Reading a minibinder interface on a RelE/ParE family toxin

A phenylalanine sits on one of the target's helices, its greasy ring surrounded by charged neighbours and a nearby strand. It marks the site where a 77-residue helical minibinder is modelled against a type II toxin-antitoxin system RelE/ParE family toxin from Rhodobacterales.

Target sequence: MVRHNVLTDEFIKVADGAYCEVWFSKKVLKVFKKAPRKNQARTFKILDHLSKFGSDDLHEQQYKAEERLLNSAGKYVMVYATKADQLRVYGCWAGGCPSKFICAEAAIKKTKKADRTKLERAAKCLGE

Starting binder: QNSSEKSLRKTLEFMMELVDDGDEDNEDDKELVDIFADFIKRDPFHRKVLKEVLSSMPPSELSRARAIFLKILEDDQ

Predicted structure:
Amino acid sequence: MVRHNVLTDEFIKVADGAYCEVWFSKKVLKVFKKAPRKNQARTFKILDHLSKFGSDDLHEQQYKAEERLLNSAGKYVMVYATKADQLRVYGCWAGGCPSKFICAEAAIKKTKKADRTKLERAAKCLGE
Amino acid sequence: QNSSEKSLRKTLEFMMELVDDGDEDNEDDKELVDIFADFIKRDPFHRKVLKEVLSSMPPSELSRARAIFLKILEDDQ
Repeated sequence: MVRHNVLTDEFIKVADGAYCEVWFSKKVLKVFKKAPRKNQARTFKILDHLSKFGSDDLHEQQYKAEERLLNSAGKYVMVYATKADQLRVYGCWAGGCPSKFICAEAAIKKTKKADRTKLERAAKCLGE
Repeated sequence: QNSSEKSLRKTLEFMMELVDDGDEDNEDDKELVDIFADFIKRDPFHRKVLKEVLSSMPPSELSRARAIFLKILEDDQ
């Protein structure tokens, strides 16, 4: 896996505000397209806000820290989720100028508990 | 430049697919259009690439989204 080349080849930038960029993997795109329109709109509203203002004004019902997990470089990173009814988009922060919220996994779930396998995959996407 | 443009083309095509599936009477679809309009209007490079995507597409492909995004570009003039 090539570090920044993987980002541009496997991800697309879906939000670009003064605070950060937001990037979706191909997997996220596929799950997102299956979600109800209401959930898609709410998720984009959350991510647009995040890109412009960061997370300070987002409620835990919209954006929440899930679990700190190992990335591919062996460093612990926090995995966050956006939440719009059943739709979850799982992302991790990457540094740089600007900072980036990199979303590698998504789920349409029917339980309250986060899918640990997807959380682990989200943490590992930027380890190299 | 070319890999950044390639990624942006995919983003815009994705946005067009979402909008094309939508219903203009639906408030959530209107919200998506507003968010995508802001994304396009904020950066001249985004507008440039959108023009190229629209010119390279057959007129019948994603016709609803095409009309919406052409209007976004027109309003920004």

Every structure and outcome here is a computational prediction, and none has been tested by experiment.

The ring belongs to target Phe44. The binder's first helix lies along the target strand around Ile12, while its second follows the target helix from Arg37 to Lys52. Each mutant is compared with the template, the best design so far, which at first is the starting binder. Replacements such as R42E always refer to the binder.

Imagine a mutant that differs from the template only by R42E. How does its affinity compare?

Prediction: Lower affinity, so the template stays. Binder Arg42, on the second helix, hydrogen bonds to the backbone of target Asp16 but lies near the like charge of target Lys52. Glutamate gives up that bond and forms a salt bridge with Lys52, while binder Asp38 loses its own bridge to the same lysine. The new acid may simply displace an existing partner while adding negative charge near the target's aspartates.

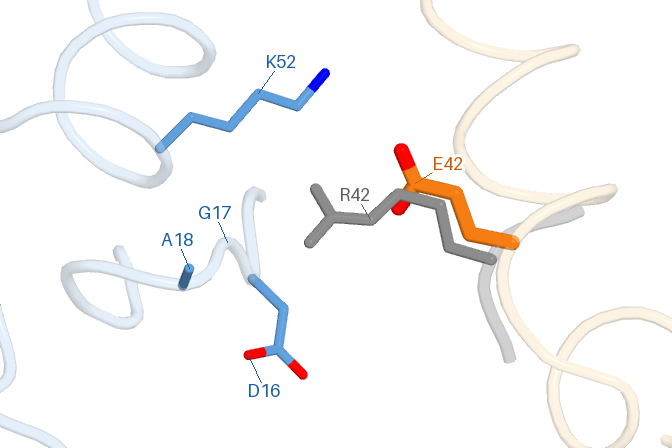
R42E near target Asp16 and Lys52, with the old side chain in gray, the new one in orange and target residues in blue. Dashes in these pictures mark polar contacts in a single prediction; the text goes by what most predictions agree on, which may be fewer bonds.

A colleague thinks that F14Q with E17V binds more poorly than the template. Is that true?

Prediction: Yes, far more poorly, and the pair is dropped. On the first helix, binder Phe14 nestles among target Ile12, Leu29, Phe32, Lys33 and Phe44, and binder Glu17 pairs with Lys33. The mutant cannot be placed reliably on the target, so its contacts are unknown. Losing both a ring in a hydrophobic pocket and a neighbouring salt bridge is a plausible cause, but their effects cannot be separated.

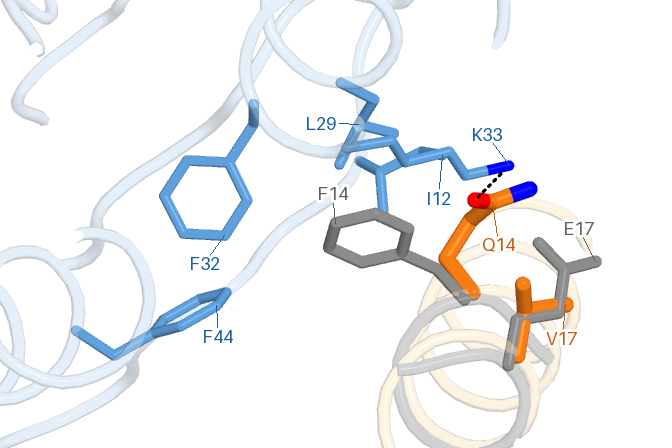
F14Q and E17V with target Ile12, Leu29, Phe32, Lys33 and Phe44.

Does L32Q tend to improve or spoil binding?

Prediction: It tends to spoil it, and leucine stays. Binder Leu32, on the second helix, rests against target Ala41 and Phe44. Glutamine instead hydrogen bonds to target Arg37, and binder Arg42 gains a salt bridge with target Asp48. These polar gains apparently do not repay the loss of hydrophobic cover over Phe44.

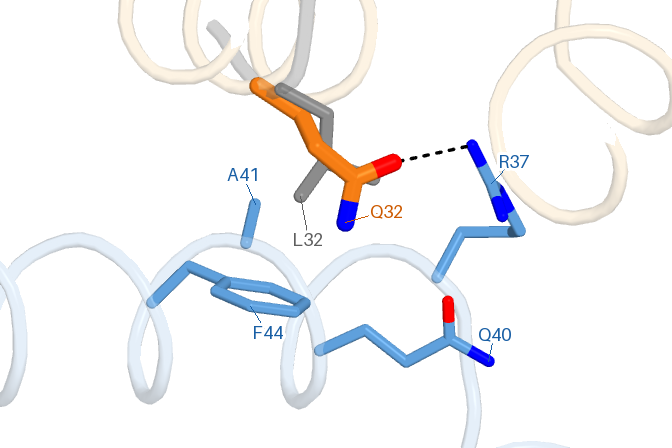
L32Q with target Arg37, Gln40, Ala41 and Phe44.

Suppose the only replacement is D21S. What happens to affinity?

Prediction: It is roughly unchanged, and the template stands. Binder Asp21, on the first helix, only grazes target Arg37, whereas serine hydrogen bonds to it. Exchanging a loose charge attraction for a hydrogen bond that must compete with water is probably an even trade.

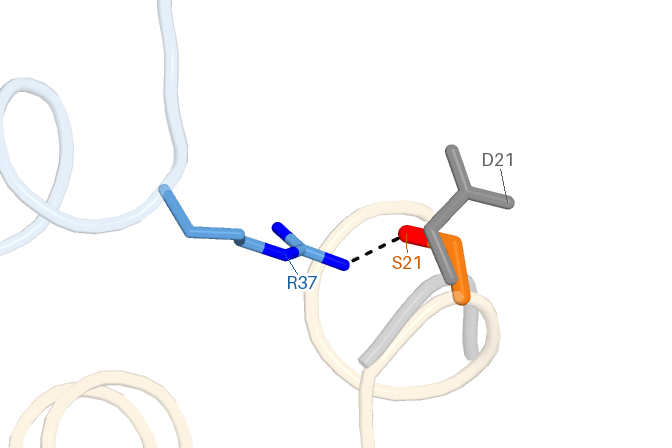
D21S beside target Arg37.

Is a colleague correct to expect weaker binding from K10R?

Prediction: No, binding is comparable, and lysine is retained. Binder Lys10, on the first helix, leans on target Ile12. Arginine keeps this contact and adds hydrogen bonds to the backbone of target Thr8 and Phe11. The additions bring no clear benefit, perhaps because holding a long, flexible side chain still has its own cost.

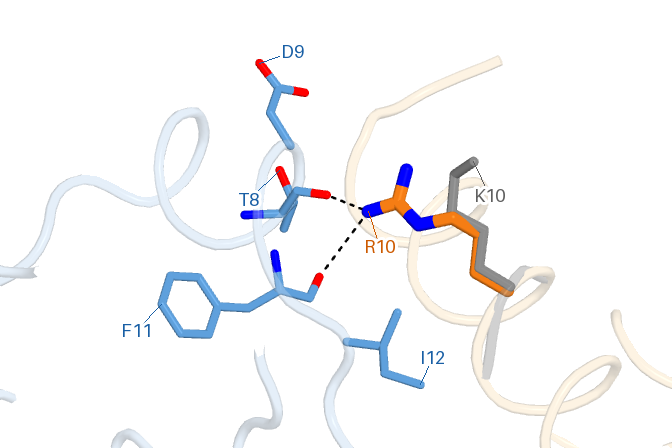
K10R with target Thr8, Asp9, Phe11 and Ile12.

Would F39K help or harm binding?

Prediction: It tends to harm it, so the template is kept. Binder Phe39, on the second helix, lies against Ala15 of the target strand. Lysine abandons that contact for a salt bridge with target Asp48, and binder Ile35 loses touch with Asp48. A nonpolar ring against the strand seems to be worth more here than a charge pair.

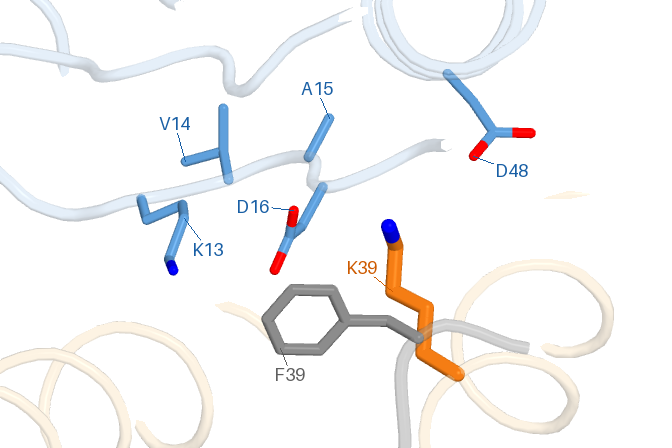
F39K with target Lys13 through Asp16 and Asp48.

Picture the template with both F36I and D38V. Where does its affinity fall relative to the original?

Prediction: Far lower, and neither replacement is kept. On the second helix, binder Phe36 touches target Phe44, while binder Asp38 bridges to target Lys52 despite the nearby negative charge of target Asp48. Neither new side chain holds a lasting contact. Binder Phe14 also loses Phe44, and small gains elsewhere suggest a shifted fit. Uncovering Phe44 may be the main damage, although the lost bridge or the poorer helix-forming tendency of these branched residues could contribute.

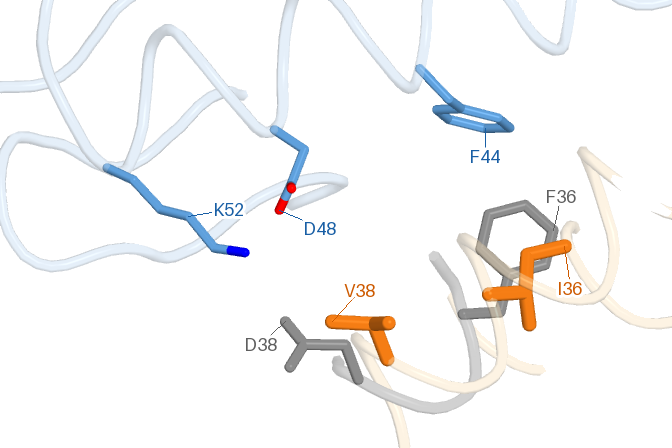
F36I and D38V with target Phe44, Asp48 and Lys52.

A colleague suspects that F14Y with E17L weakens binding. Do you agree?

Prediction: Yes, binding is weaker, and the template remains. Binder Tyr14 still meets target Phe32, Lys33 and Phe44 and hydrogen bonds to target Gln40, but it lacks phenylalanine's contacts with target Ile12 and Leu29. Binder Leu17 offers nothing in place of the bridge to Lys33, although binder Asp28 gains one to target Lys45. The milder loss than with F14Q and E17V suggests that an aromatic ring helps here, but position 17 changes in both mutants.

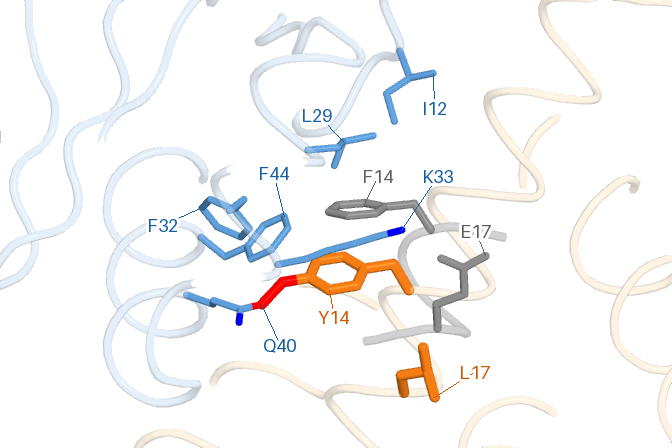
F14Y and E17L with target Ile12, Leu29, Phe32, Lys33, Gln40 and Phe44.

Does combining K10R with R42P improve or spoil binding?

Prediction: It seems to do neither, and the pair is set aside. Binder Arg10 keeps target Ile12 and bonds to the backbone of target Thr8, Asp9 and Phe11, though it approaches the like charge of target Lys26. Binder Pro42 loses arginine's bond to target Asp16, along with its unfavourable proximity to target Lys52. Since K10R alone is about neutral, the Asp16 bond appears dispensable, and the trouble with R42E more likely lies in the added acid.

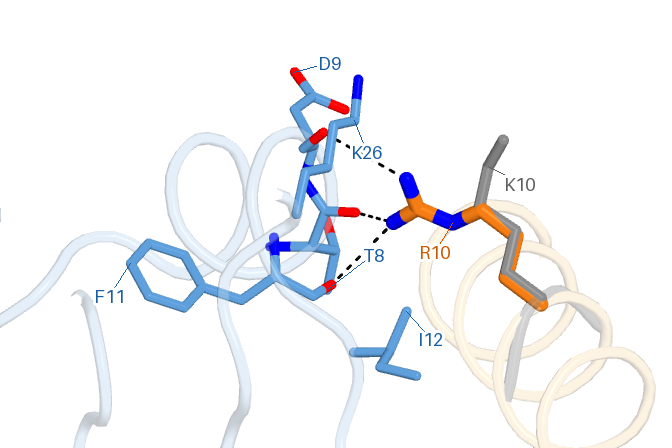
K10R with target Thr8, Asp9, Phe11, Ile12 and Lys26.

Imagine a mutant carrying only M15F. How does its affinity compare with the template's?

Prediction: Higher affinity, and this mutant becomes the template. Binder Met15, on the first helix, just brushes target Val14. Phenylalanine settles against both Val14 and target Phe44. Its broad, rigid ring probably fills hydrophobic space between the target's strand and helix that methionine leaves open.

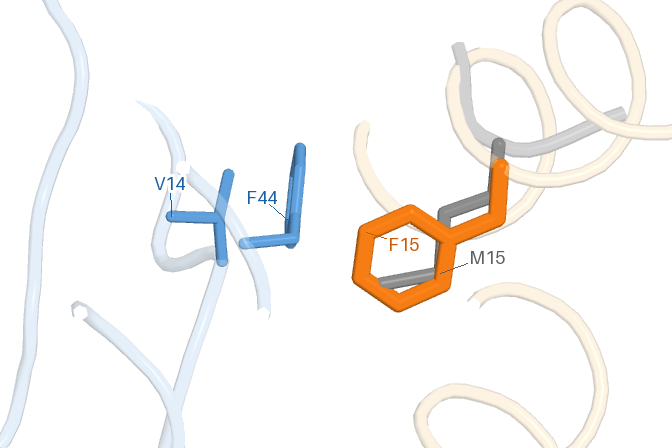
M15F with target Val14 and Phe44.

Is it true, as a colleague thinks, that I35F binds more poorly than the template?

Prediction: Yes, it binds more weakly, so isoleucine stays. Binder Ile35, on the second helix, fits against target Phe44, Lys45 and Asp48. Phenylalanine keeps Phe44 and Asp48 but loses Lys45. Binder Glu31 also loses its bridge to Lys45, and binder Phe39 parts from target Ala15. The larger ring may crowd a spot that is already well filled and push its neighbours out of place.

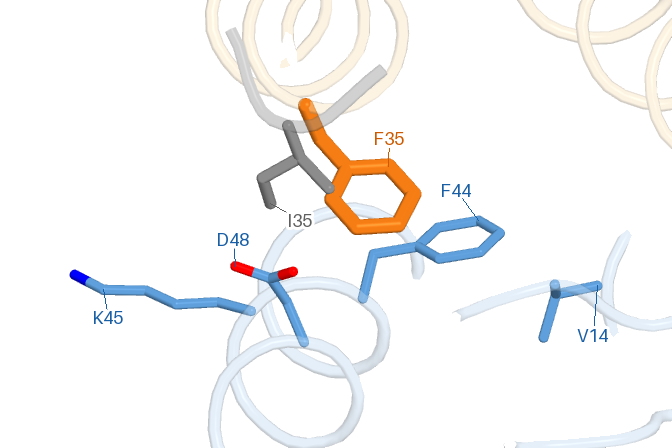
I35F with target Val14, Phe44, Lys45 and Asp48.

Is F15L likely to strengthen or weaken binding?

Prediction: It weakens it greatly, and Phe15 is retained. Where the binder's ring contacts target Val14 and Phe44, leucine only skims Phe44. Binder Asp29 and Leu32 also lose their packing against target Arg37. Methionine and leucine are both hydrophobic, yet both fare worse than phenylalanine, so the ring's reach and shape seem to matter.

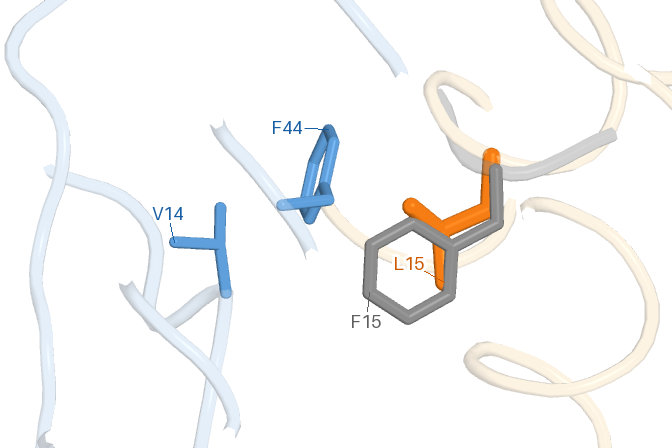
F15L with target Val14 and Phe44.

Suppose S7E and D28E are made together. How does affinity respond?

Prediction: It is lower, and the template is unchanged. In this template, binder Ser7 on the first helix makes only glancing contact with target Phe11, Ile12, Lys13 and Trp23. Glutamate lies against Trp23. On the second helix, binder Glu28 touches target Lys38 and Ala41 just as aspartate does, while binder Leu32 loses target Arg37. These contacts do not clearly explain the decline, and either replacement could be responsible.

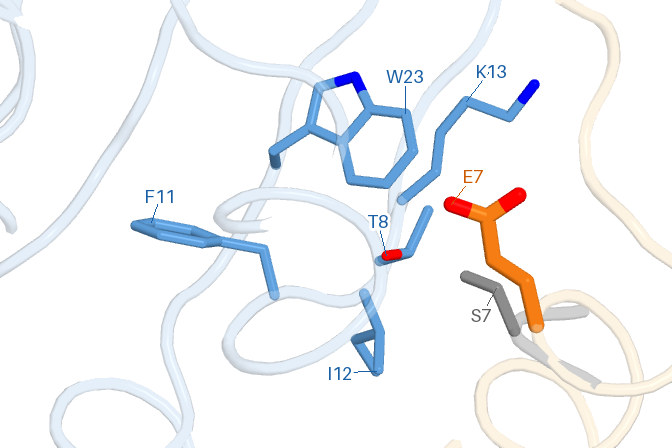
S7E with target Thr8, Phe11, Ile12, Lys13 and Trp23.

A colleague expects S7Q to bind less well than the template. Does that hold?

Prediction: No, it binds more strongly and becomes the template, now carrying M15F and S7Q. In place of serine's light contacts, binder Gln7 rests on target Trp23 and hydrogen bonds to the backbone of target Thr8 and Phe11. Binder Phe39 also gains contact with target Val14. Glutamate reaches Trp23 too, but the neutral amide can donate hydrogen bonds to backbone carbonyls, which may be its advantage. The comparison is imperfect because S7E comes paired with D28E.

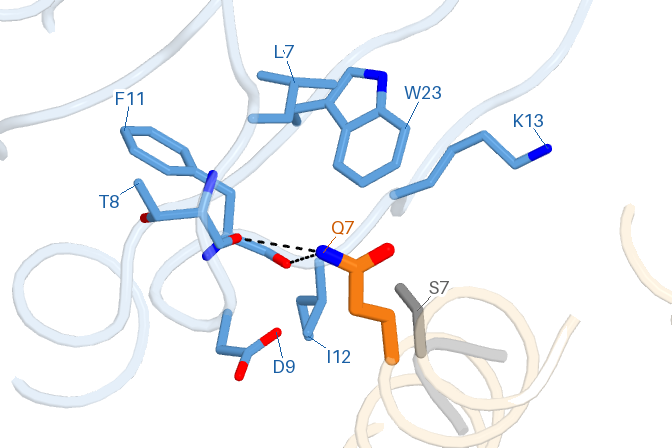
S7Q with target Leu7, Thr8, Asp9, Phe11, Ile12, Lys13 and Trp23.

Do D29N and E31I together tend to improve or spoil binding?

Prediction: They tend to improve it, and both join the template. On the second helix, binder Asp29 bridges to target Arg37 and binder Glu31 to target Lys45. Both bridges disappear. Asn29 scarcely meets Arg37, while Ile31 lies against target Ala41 and Lys45, and binder Phe14 gains contact with target Val14. Nonpolar packing, probably including the hydrocarbon stem of the lysine, may outweigh the charge pairs, but neither replacement can be credited alone.

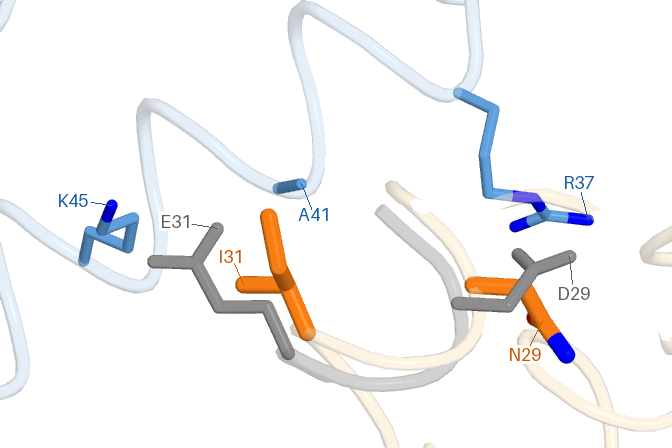
D29N and E31I with target Arg37, Ala41 and Lys45.

Imagine adding S3L and D38E to the template. How does affinity compare?

Prediction: It is comparable, and neither is adopted. Binder Ser3, near the start of the first helix, has no stable contact, whereas leucine reaches target Leu7 and Thr8. Binder Glu38 reproduces aspartate's bridge to target Lys52 and its closeness to target Asp48. The added contact may be too peripheral to matter, or the replacements may offset each other.

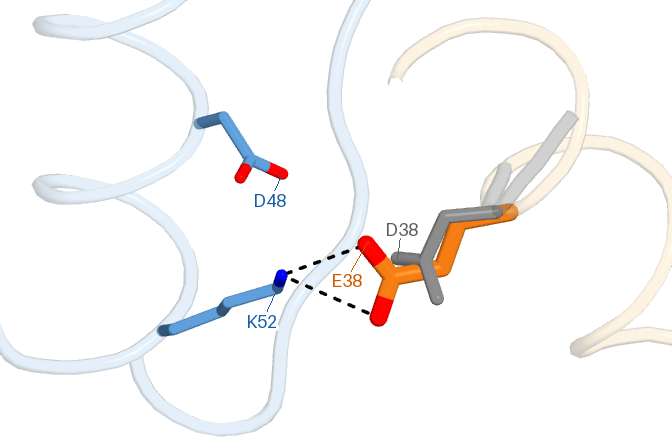
D38E with target Asp48 and Lys52.

Would a colleague be justified in expecting poorer binding from H46N with K51R?

Prediction: No, binding is about the same, and the template stays. Both positions are on the binder's third helix. His46 only brushes target Lys13 and Asp16, and asparagine makes no persistent contact. Neither lysine nor arginine at position 51 engages the target, so there is probably little to gain or lose.

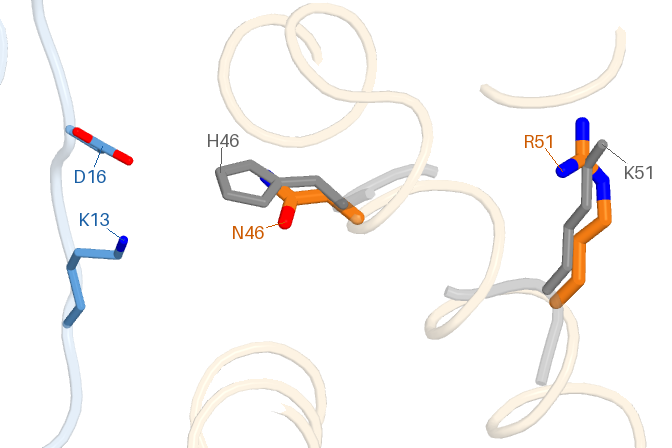
H46N and K51R with target Lys13 and Asp16.

The best design overall carries S7Q, M15F, D29N and E31I. It is predicted to bind far better than the starting binder, and its interface is modelled with confidence.

Final binder: QNSSEKQLRKTLEFFMELVDDGDEDNEDNKILVDIFADFIKRDPFHRKVLKEVLSSMPPSELSRARAIFLKILEDDQ

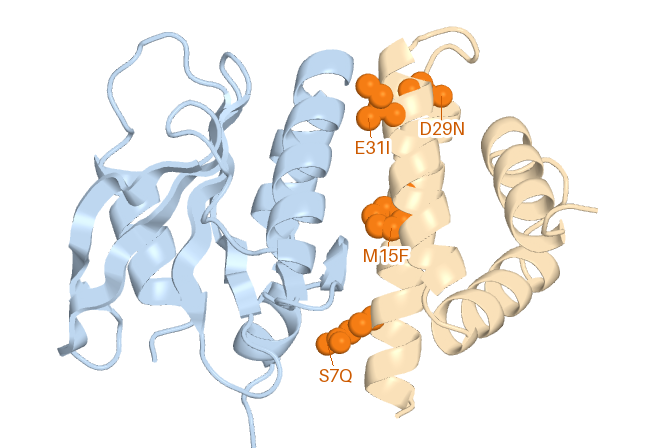
The whole final complex, with the target in pale blue, the binder in pale orange and side chains that differ from the start as orange spheres.

The predictions favor a binder that encloses target Phe44 in well-fitted hydrophobic side chains. Binder Phe15 spans target Val14 and Phe44, Leu32 and Ile35 lie along the target helix, and Phe39 covers target Ala15. Binder Phe14, in the pocket by target Leu29 and Phe32, and Phe36, against Phe44, also look worth keeping, though each is changed only alongside another residue.

Around this core, the predictions favor glutamine at binder position 7 beside target Trp23, and Asn29 together with Ile31 along the target helix. Acids at binder positions 17 and 38 supply partners for target Lys33 and Lys52, while positions 10, 21, 46 and 51 appear tolerant of the replacements tried. They disfavor a smaller aliphatic residue at 15, a bulky ring at 35, an acid at 42, and trading the nonpolar packing at 32 or 39 for a hydrogen bond or salt bridge.